# Mutating a minibinder against dihydroneopterin aldolase

The starting design is a 64-residue minibinder that lays its first helix across dihydroneopterin aldolase from Succinimonas. All complexes described here are models, and the binding outcomes are predicted from them rather than measured.

Target sequence: MTADMKAETAAESRADLGLAAEPDAVIIRDLTLNCILGILPEERVNPQRVICSAELYTDLSRALTHDDIAETMNYARAAEIISAVAGAQKAGTAEYLTGRIIAALREEFGARLQGIQLEIRKPDILPGTTVAGVRVKRMFRGGND

Starting design: METENEIQIRYFRKMAEVFDEAQEAAKRGDGFSEEDRKEMGEKLRSLRKGYREEIKEARRRAAQ

The two are predicted to dock like this:
């Protein structure tokens, strides 16, 4: 009675705030790239260690209940694409490289990719143990919201 | 001589192909058999070993 009214009201409040459940993700964590990245003269000719982490947002509802490899996302393909784009772009900035990787992953996975969070770090660019990087999150529109 | 990144691309591509083949096999009528699982495992194990060996050698060359 009262509990039912409170539960309904709480659900309506979350809907009114526009909050959505966090999407499931396939992850690639701490992929080491040895690539050209940066604008400095030495960066233009010497590959450096660059660390990439990605969360590939996709609906895993069927994969969570059916042990079927057809329901999974090919994370080895994602890792290959990230590595290939980084090597080919020889980008001047981590921001640009991030954008090129997102575009390539979106092209490969199409509608299955609901969004992505990508982090690019340059662990050796600043003195000492200080690490610099960028993190970008983008959610894409797929059919129904 | 391939760079470390080029070696990584080549091995990730091969692993992705194994994954694609397994997904296609799973979609065919009889599903994904235990024999299919063993074959996939052997392919991936061989690829991981080859990757580690080539990366180790590439890093050794770069340190000289």
């Amino acid at each position: 009675m009262t509990a039912d009214m409170k539960a309904e009201t709480a659900a309506e409040s979350r809907a009114d705030l526009g909050l959505a459940a966090e999407p499931d993700a396939v992850i690639i964590r701490d992929l080491t790239l040895n690539c050209i990245l940066g604008i400095l003269p030495e960066e233009r000719v010497n590959p450096q260690r660059v660390i990439c982490s990605a969360e590939l947002y996709t609906d895993l509802s069927r994969a969570l209940t059916h042990d079927d490899i057809a329901e999974t996302m090919n994370y080895a393909r994602a890792a290959e694409i990230i590595s290939a784009v980084a090597g080919a772009q020889k980008a001047g900035t981590a921001e640009y490289l991030t954008g090129r990787i997102i575009a390539a992953l979106r092209e490969e996975f199409g509608a299955r990719l609901q969004g992505i969070q990508l982090e690019i770090r340059k662990p050796d660019i600043l003195p000492g143990t200080t690490v610099a990087g960028v993190r970008v999150k983008r959610m894409f529109r797929g059919g129904n919201d | 001589m391939e760079t470390e990144n080029e070696i990584q691309i080549r091995y990730f591509r091969k692993m992705a192909e194994v994954f694609d083949e397994a997904q296609e096999a799973a979609k065919r009528g009889d599903g994904f058999s235990e024999e299919d699982r063993k074959e996939m495992g052997e392919k991936l194990r061989s690829l991981r070993k080859g990757y580690r060996e080539e990366i180790k050698e590439a890093r050794r060359r770069a340190a000289q």

At one end of this helix, binder Asn5, Gln8, Ile9 and Phe12 meet a target strand (Leu31 to Asn34) and helix (Ala79 to Ala84). In the middle, binder Arg13 and Asp20 form salt bridges with target Glu80 and Arg77, respectively, while Ala16 rests against the target's Ala76 and Arg77. Binder Phe19, Gln23 and Lys27, with Met40 from the second helix, cover the target's Ile69 to Tyr75 stretch.

Each round mutates the best design so far, called the reference, which is initially the starting design.

## Round 1: E17Y, F19L and K27I

Introducing E17Y, F19L and K27I is predicted to lower binding. Binder Phe19 packs against target Ile69, Asn74 and Tyr75, whereas leucine retains only Asn74. The other two positions keep their contacts, so losing the broad aromatic ring is the likeliest cause.

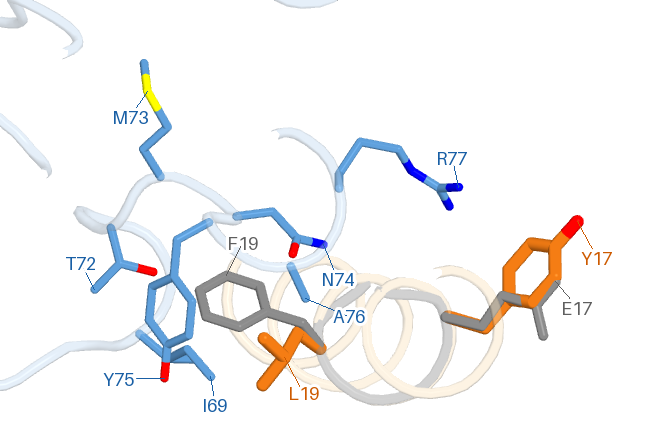
F19L and E17Y near target Ile69, Asn74, Tyr75 and Arg77, with old side chains gray, new ones orange and target residues blue. These views use one predicted model apiece and draw its polar contacts as dashes; the text follows the consensus of the predictions, so the two can differ.

## Round 2: A16L and D20E

Carrying A16L and D20E, the binder is expected to bind far worse than the reference. No reliable complex emerges. Leucine may not fit where binder Ala16 lies against target Ala76 and Arg77, and the longer glutamate may misplace the carboxylate that Asp20 offers to target Asn74 and Arg77.

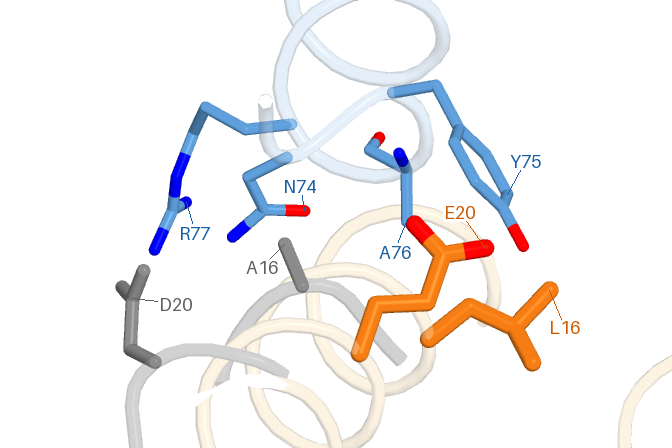
A16L and D20E laid onto the reference pose, beside target Asn74, Ala76 and Arg77.

## Round 3: I9L, F12L and R13N

With I9L, F12L and R13N in place, the modelled target is engaged worse than by the reference. Binder Leu9 shifts from target Ser83 toward Glu80, Leu12 falls short of target Leu31, and Asn13 trades the Glu80 salt bridge for a hydrogen bond to target Arg77. Binder Gln8 also loses its bond to target Ser83. No single mutation can be blamed.

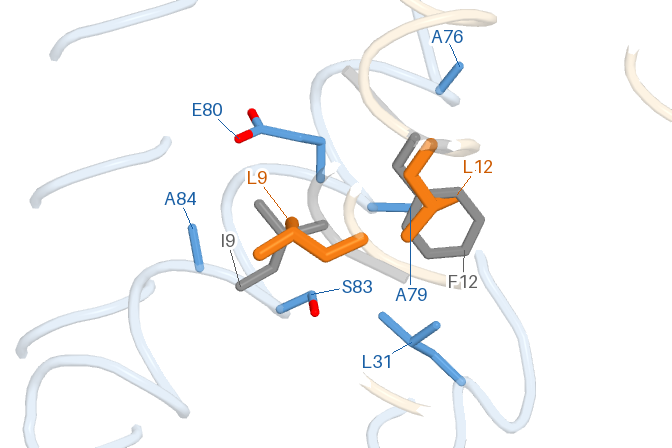
F12L and I9L among target Leu31, Ala79, Glu80, Ser83 and Ala84.

## Round 4: R13K and R37Q

Swapped into the reference, R13K and R37Q barely alter predicted binding, and are not kept. Binder Lys13 still packs on target Glu80, but both the salt bridge and the close approach to target Arg77 disappear. Lost attraction and relieved repulsion may cancel. Binder position 37 has no stable contact either way.

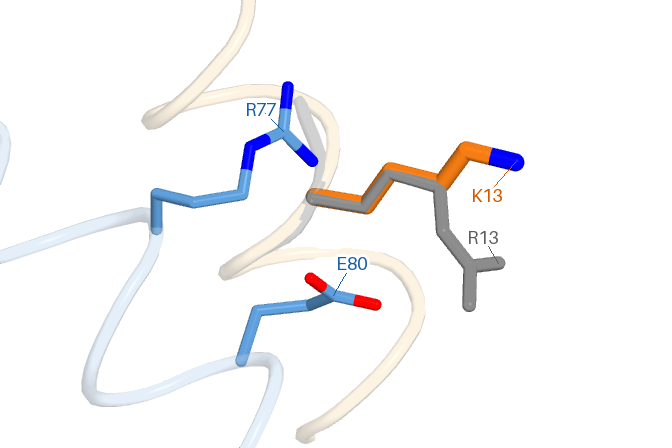
R13K beside target Arg77 and Glu80.

## Round 5: A16V and A22L

Introducing A16V and A22L sharply lowers predicted binding. The model cannot place this binder with confidence. Binder Ala22 only grazes target Ile69, but Ala16 sits close enough for its backbone to hydrogen-bond to target Asn74. A branched valine there could hold the helices apart.

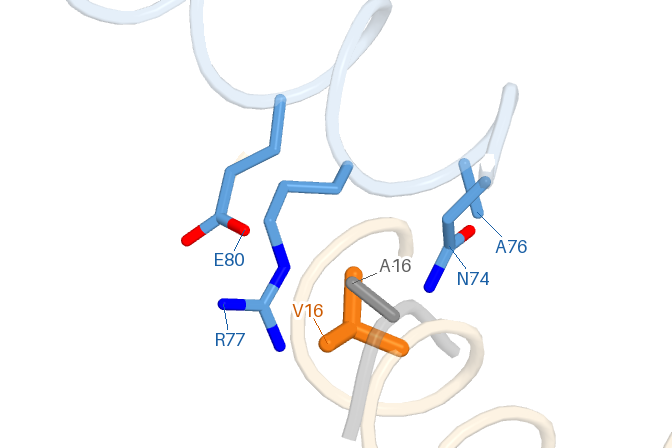
A16V against target Asn74, Ala76, Arg77 and Glu80.

## Round 6: F12H, R13L and D20T

Carrying F12H, R13L and D20T, the binder is predicted to bind far worse. Without a dependable pose, the explanation rests on what is removed. The binder loses the charges behind its salt bridges to target Glu80 and Arg77, and a polar histidine replaces the ring beside the target's nonpolar Leu31 and Ala79.

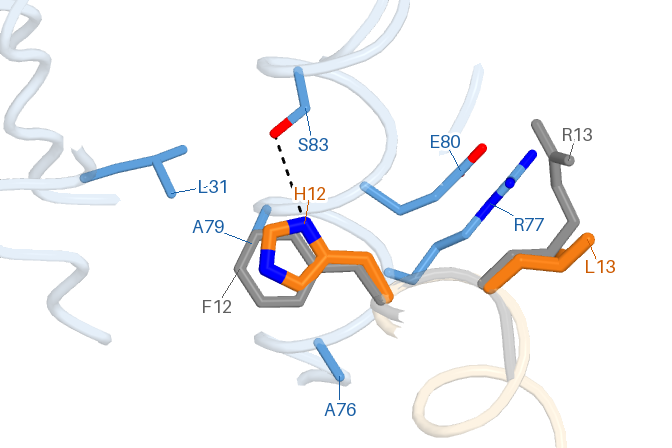
F12H and R13L near target Leu31, Arg77, Ala79 and Glu80.

## Round 7: F19V and A22L

With F19V and A22L in place, the target is expected to be engaged about as well as by the reference, which stays unchanged. Binder Val19 gives up target Ile69 and Tyr75, and Met40 also leaves Ile69. Binder Leu22 now packs on Ile69, perhaps compensating. Its tolerance here points toward A16V as the difficulty in round 5.

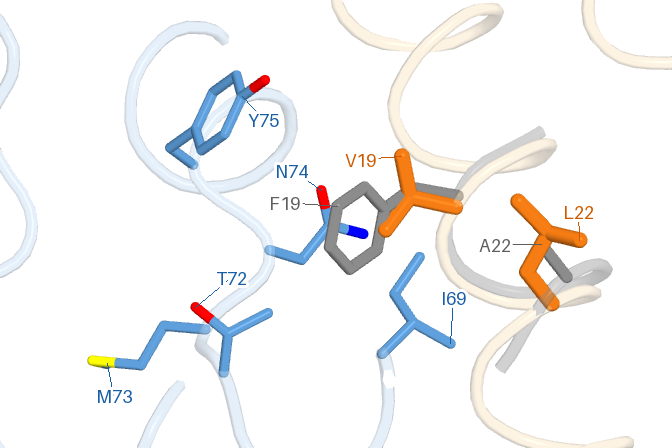
F19V and A22L beside target Ile69, Asn74 and Tyr75.

## Round 8: E4A, R13M and F19I

Swapped into the reference, E4A, R13M and F19I impair computed binding. Binder Ile19 packs only on target Asn74, this time with nothing new covering Ile69. Uncharged Met13 merely brushes target Arg77 and Glu80, and Ala4 loses a faint contact with target Asn34. The thinner packing probably contributes.

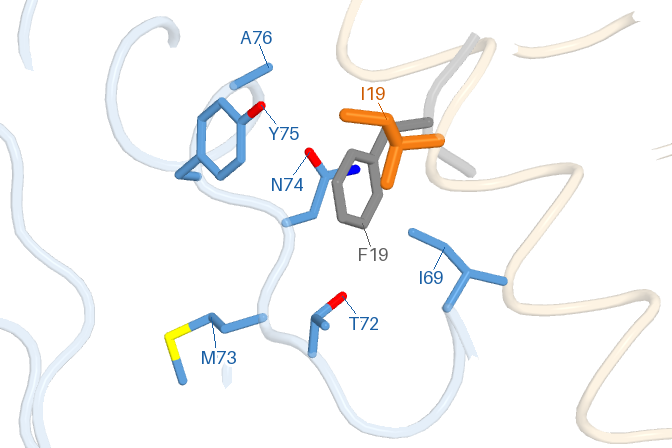
F19I beside target Ile69, Asn74, Tyr75 and Ala76.

## Round 9: E4R and F12Y

Introducing E4R and F12Y is expected to lower binding greatly. No trustworthy pose is found. Tyrosine at binder position 12 may force a hydroxyl into the nonpolar patch at target Leu31 and Ala79. The charge reversal at position 4, which barely reaches target Asn34, seems less likely to matter but cannot be excluded.

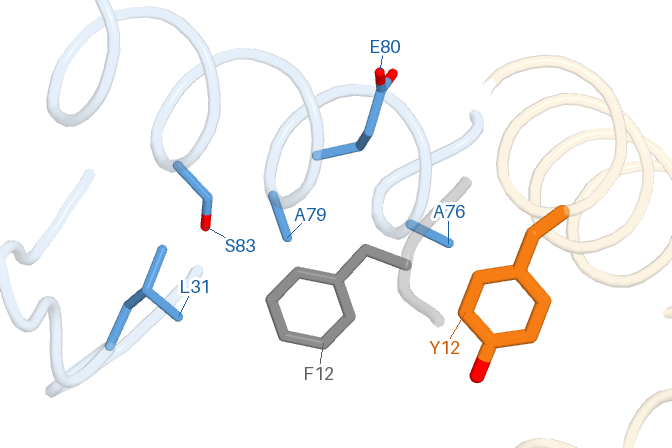
F12Y laid onto the reference pose, near target Leu31, Ala79 and Glu80.

## Round 10: N5T, R13D and A22F

Carrying N5T, R13D and A22F, the binder has weaker predicted binding than the reference. Binder Asp13 pairs with target Arg77 but faces the like charge of Glu80, exchanging one repulsion for another. Binder Thr5 bonds to the backbone of target Asn34 instead of Ser83, Gln8 also loses Ser83, and Phe22 hardly reaches target Ile69. A new salt bridge from binder Arg37 to target Asp67 is evidently insufficient.

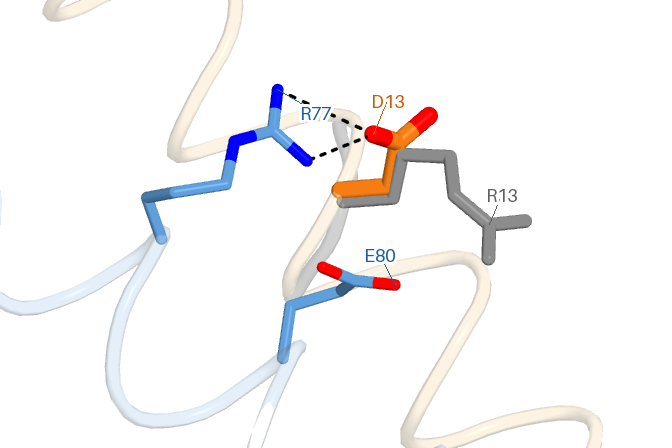
R13D beside target Arg77 and Glu80.

## Round 11: I9V and F12W

With I9V and F12W in place, the modelled target is engaged better, and this variant becomes the reference. Binder Val9 preserves the packing on target Ser83 and Ala84, while Trp12 keeps the phenylalanine's contacts and adds target Ala76. Binder Glu4 settles on target Asn34, and Gln8 packs on Ser83 instead of bonding to it. Closer nonpolar packing may explain the gain, though neither mutation is isolated.

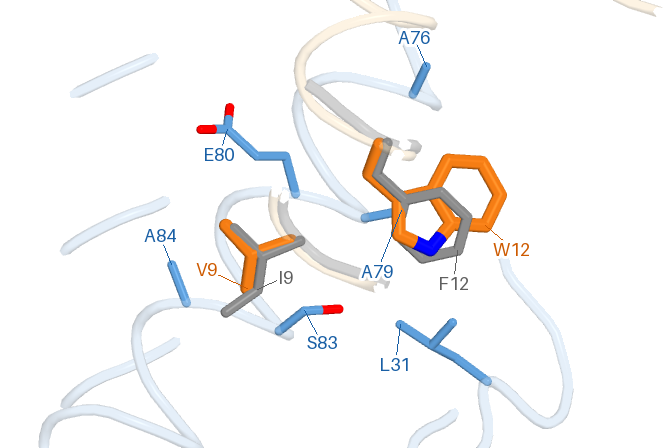
F12W and I9V among target Leu31, Ala76, Ala79, Ser83 and Ala84.

## Round 12: W12L, E17N and E21D

Swapped into the reference, W12L, E17N and E21D boost predicted binding, and all are carried forward alongside Val9. Binder Leu12 gives up target Leu31 and Ala76, so a large ring appears dispensable. Meanwhile binder Asn17 hydrogen-bonds to target Arg77, Gln8 recovers its bond to Ser83, and Phe19 reaches Ala76 while leaving Met73. Binder Asp21 makes no lasting contact. Leu12 also appeared in the weaker variant of round 3, suggesting that its value depends on its neighbours.

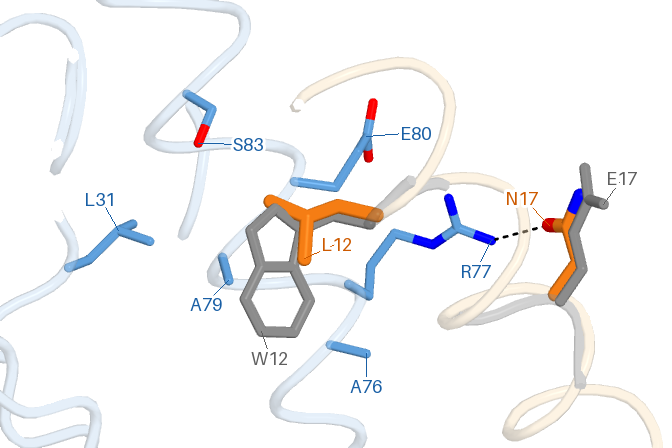
W12L and E17N near target Leu31, Arg77, Ala79 and Glu80.

## Round 13: K14L, E34D and R52Q

Introducing K14L, E34D and R52Q lowers computed binding. None of these binder positions touches the target steadily, before or after, so the contacts do not explain the result.

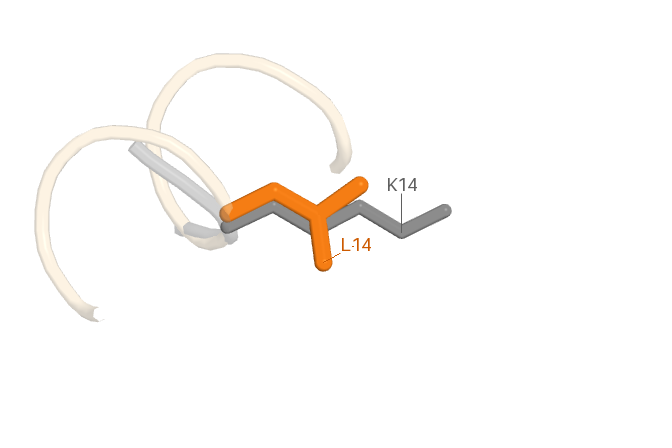
K14L, with no target residue close enough to be drawn.

## Round 14: V9T and E24A

Carrying V9T and E24A, the binder is expected to bind worse than the reference. Threonine replaces a methyl of binder Val9 with a hydroxyl, turning packing on target Ser83 into a hydrogen bond while retaining Ala84. Binder Asn5 gains a bond to Ser83, but Gln8 loses its own. Binder position 24 remains outside the interface.

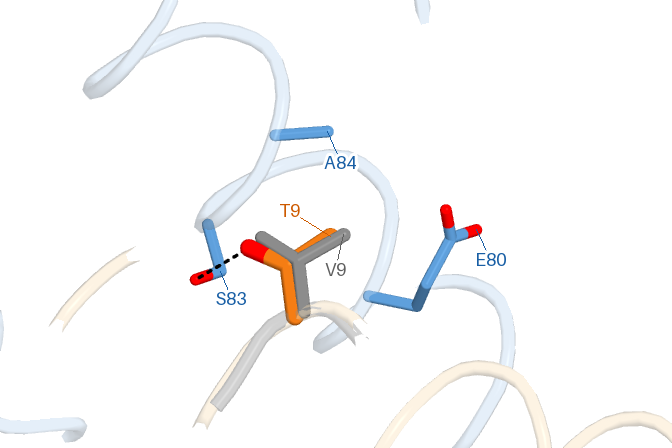
V9T near target Glu80, Ser83 and Ala84.

## Round 15: V9T and A26S

With V9T and A26S in place, predicted engagement of the target is worse. The bonds around target Ser83 rearrange as in round 14. Binder Ser26, replacing an alanine that only skims the surface, adds a hydrogen bond to target Asp68. That bond may earn little, since both partners could otherwise bond to water.

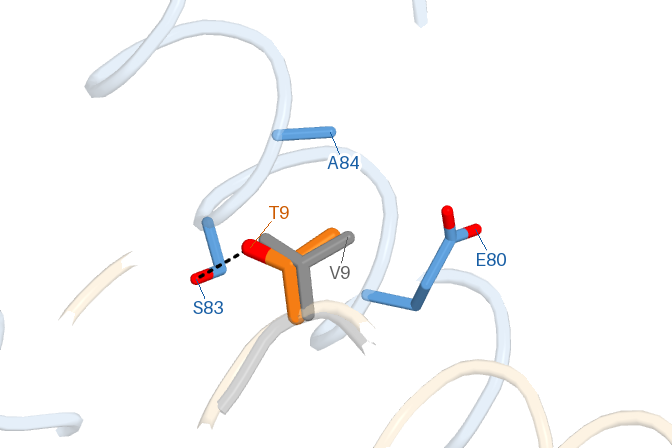
V9T beside target Ser83 and Ala84.

## Round 16: V9T and R37K

Swapped into the reference, V9T and R37K impair modelled binding. Binder Thr9 and Asn5 again bond to target Ser83, and position 37 has no stable contact. Here binder Gln8 keeps its bond to Ser83, so the lost nonpolar packing at position 9 is the more consistent explanation.

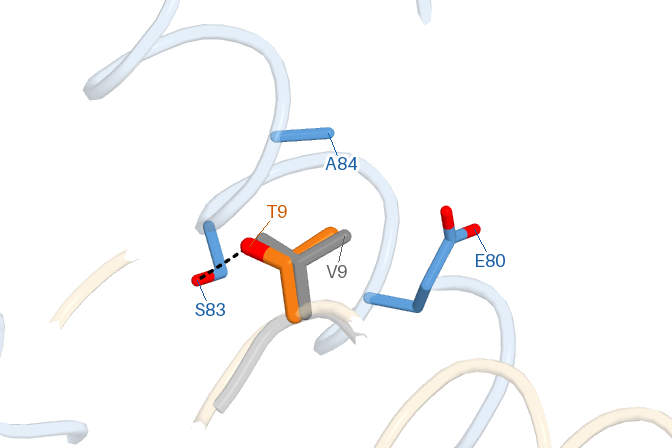
V9T with target Glu80, Ser83 and Ala84.

## Round 17: Q8L and F19S

Introducing Q8L and F19S is predicted to lower binding. Binder Leu8 cannot reproduce the glutamine's hydrogen bonds to target Ser83 and the Thr32 backbone. Binder Ser19 only grazes target Asn74, abandoning Ile69, Tyr75 and Ala76. Binder Glu4 and Gln23 also lose packing, suggesting that both ends of the interface loosen.

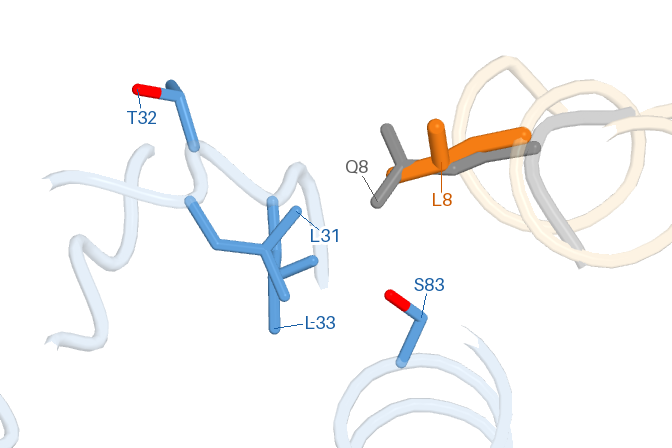
Q8L beside target Leu31, Thr32, Leu33 and Ser83.

## Round 18: L12I and M40V

Carrying L12I and M40V, the binder is expected to bind far worse. Binder Ile12 still packs on target Ala79 and Glu80, but the shorter Val40 cannot reach Ile69. Binder Asn5 and Gln8 lose their bonds to target Ser83, although Arg37 gains a salt bridge to Asp67. Isoleucine's branch near the backbone may shift the helix, but the contacts only partly explain so large a drop.

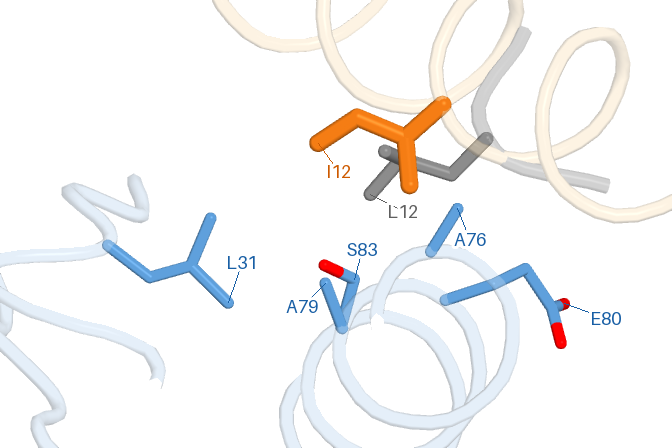
L12I among target Leu31, Ala79, Glu80 and Ser83.

## Round 19: V9T, K14L and A26S

With V9T, K14L and A26S in place, the modelled target is engaged worse than by the reference. Binder Thr9 and Ser26 repeat the contacts of round 15, Gln8 again loses target Ser83, and Leu14 stays clear of the target. Although never tested alone, Thr9 accompanies weaker predicted binding with every set of partners.

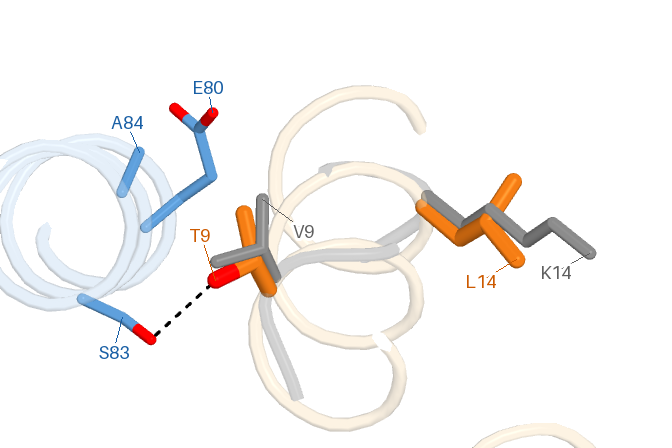
V9T and K14L, with target Glu80, Ser83 and Ala84.

## The final design and what the target favors

The best design is that of round 12, which differs from the start by I9V, F12L, E17N and E21D. Its interface is modelled with confidence, and its predicted binding is far better than the starting design's.

Final design: METENEIQVRYLRKMANVFDDAQEAAKRGDGFSEEDRKEMGEKLRSLRKGYREEIKEARRRAAQ

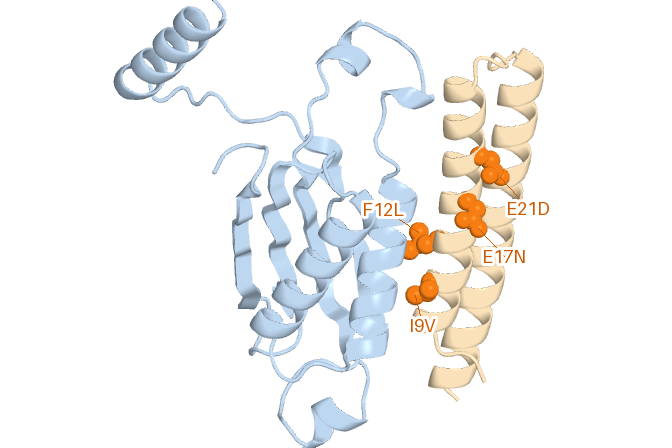
The final complex, with the target pale blue, the binder pale orange and side chains that differ from the start as orange spheres.

The predictions favor a helix that alternates nonpolar packing with well-placed polar groups. At one end, they favor binder Gln8 bonding to target Thr32 and Ser83, a nonpolar valine at position 9 over target Ser83 and Ala84, and leucine at position 12 over Ala79 and Glu80, where tryptophan is also accommodated.

In the middle, they favor a small alanine at binder position 16, with Asn17 and Asp20 addressing target Arg77 and Asp20 also bonding to Asn74. Position 13 suits a long, positive side chain, arginine or lysine, against target Glu80. At the other end, they favor keeping target Ile69 covered by binder Phe19, Gln23 and Met40, although Leu22 may offset a smaller residue at 19.

Because mutations always came in groups, the cautions are inferences. The models disfavor larger side chains at binder position 16, threonine at 9, histidine, tyrosine or isoleucine at 12, replacement of Gln8 or Asp20, and any uncompensated loss of packing on target Ile69.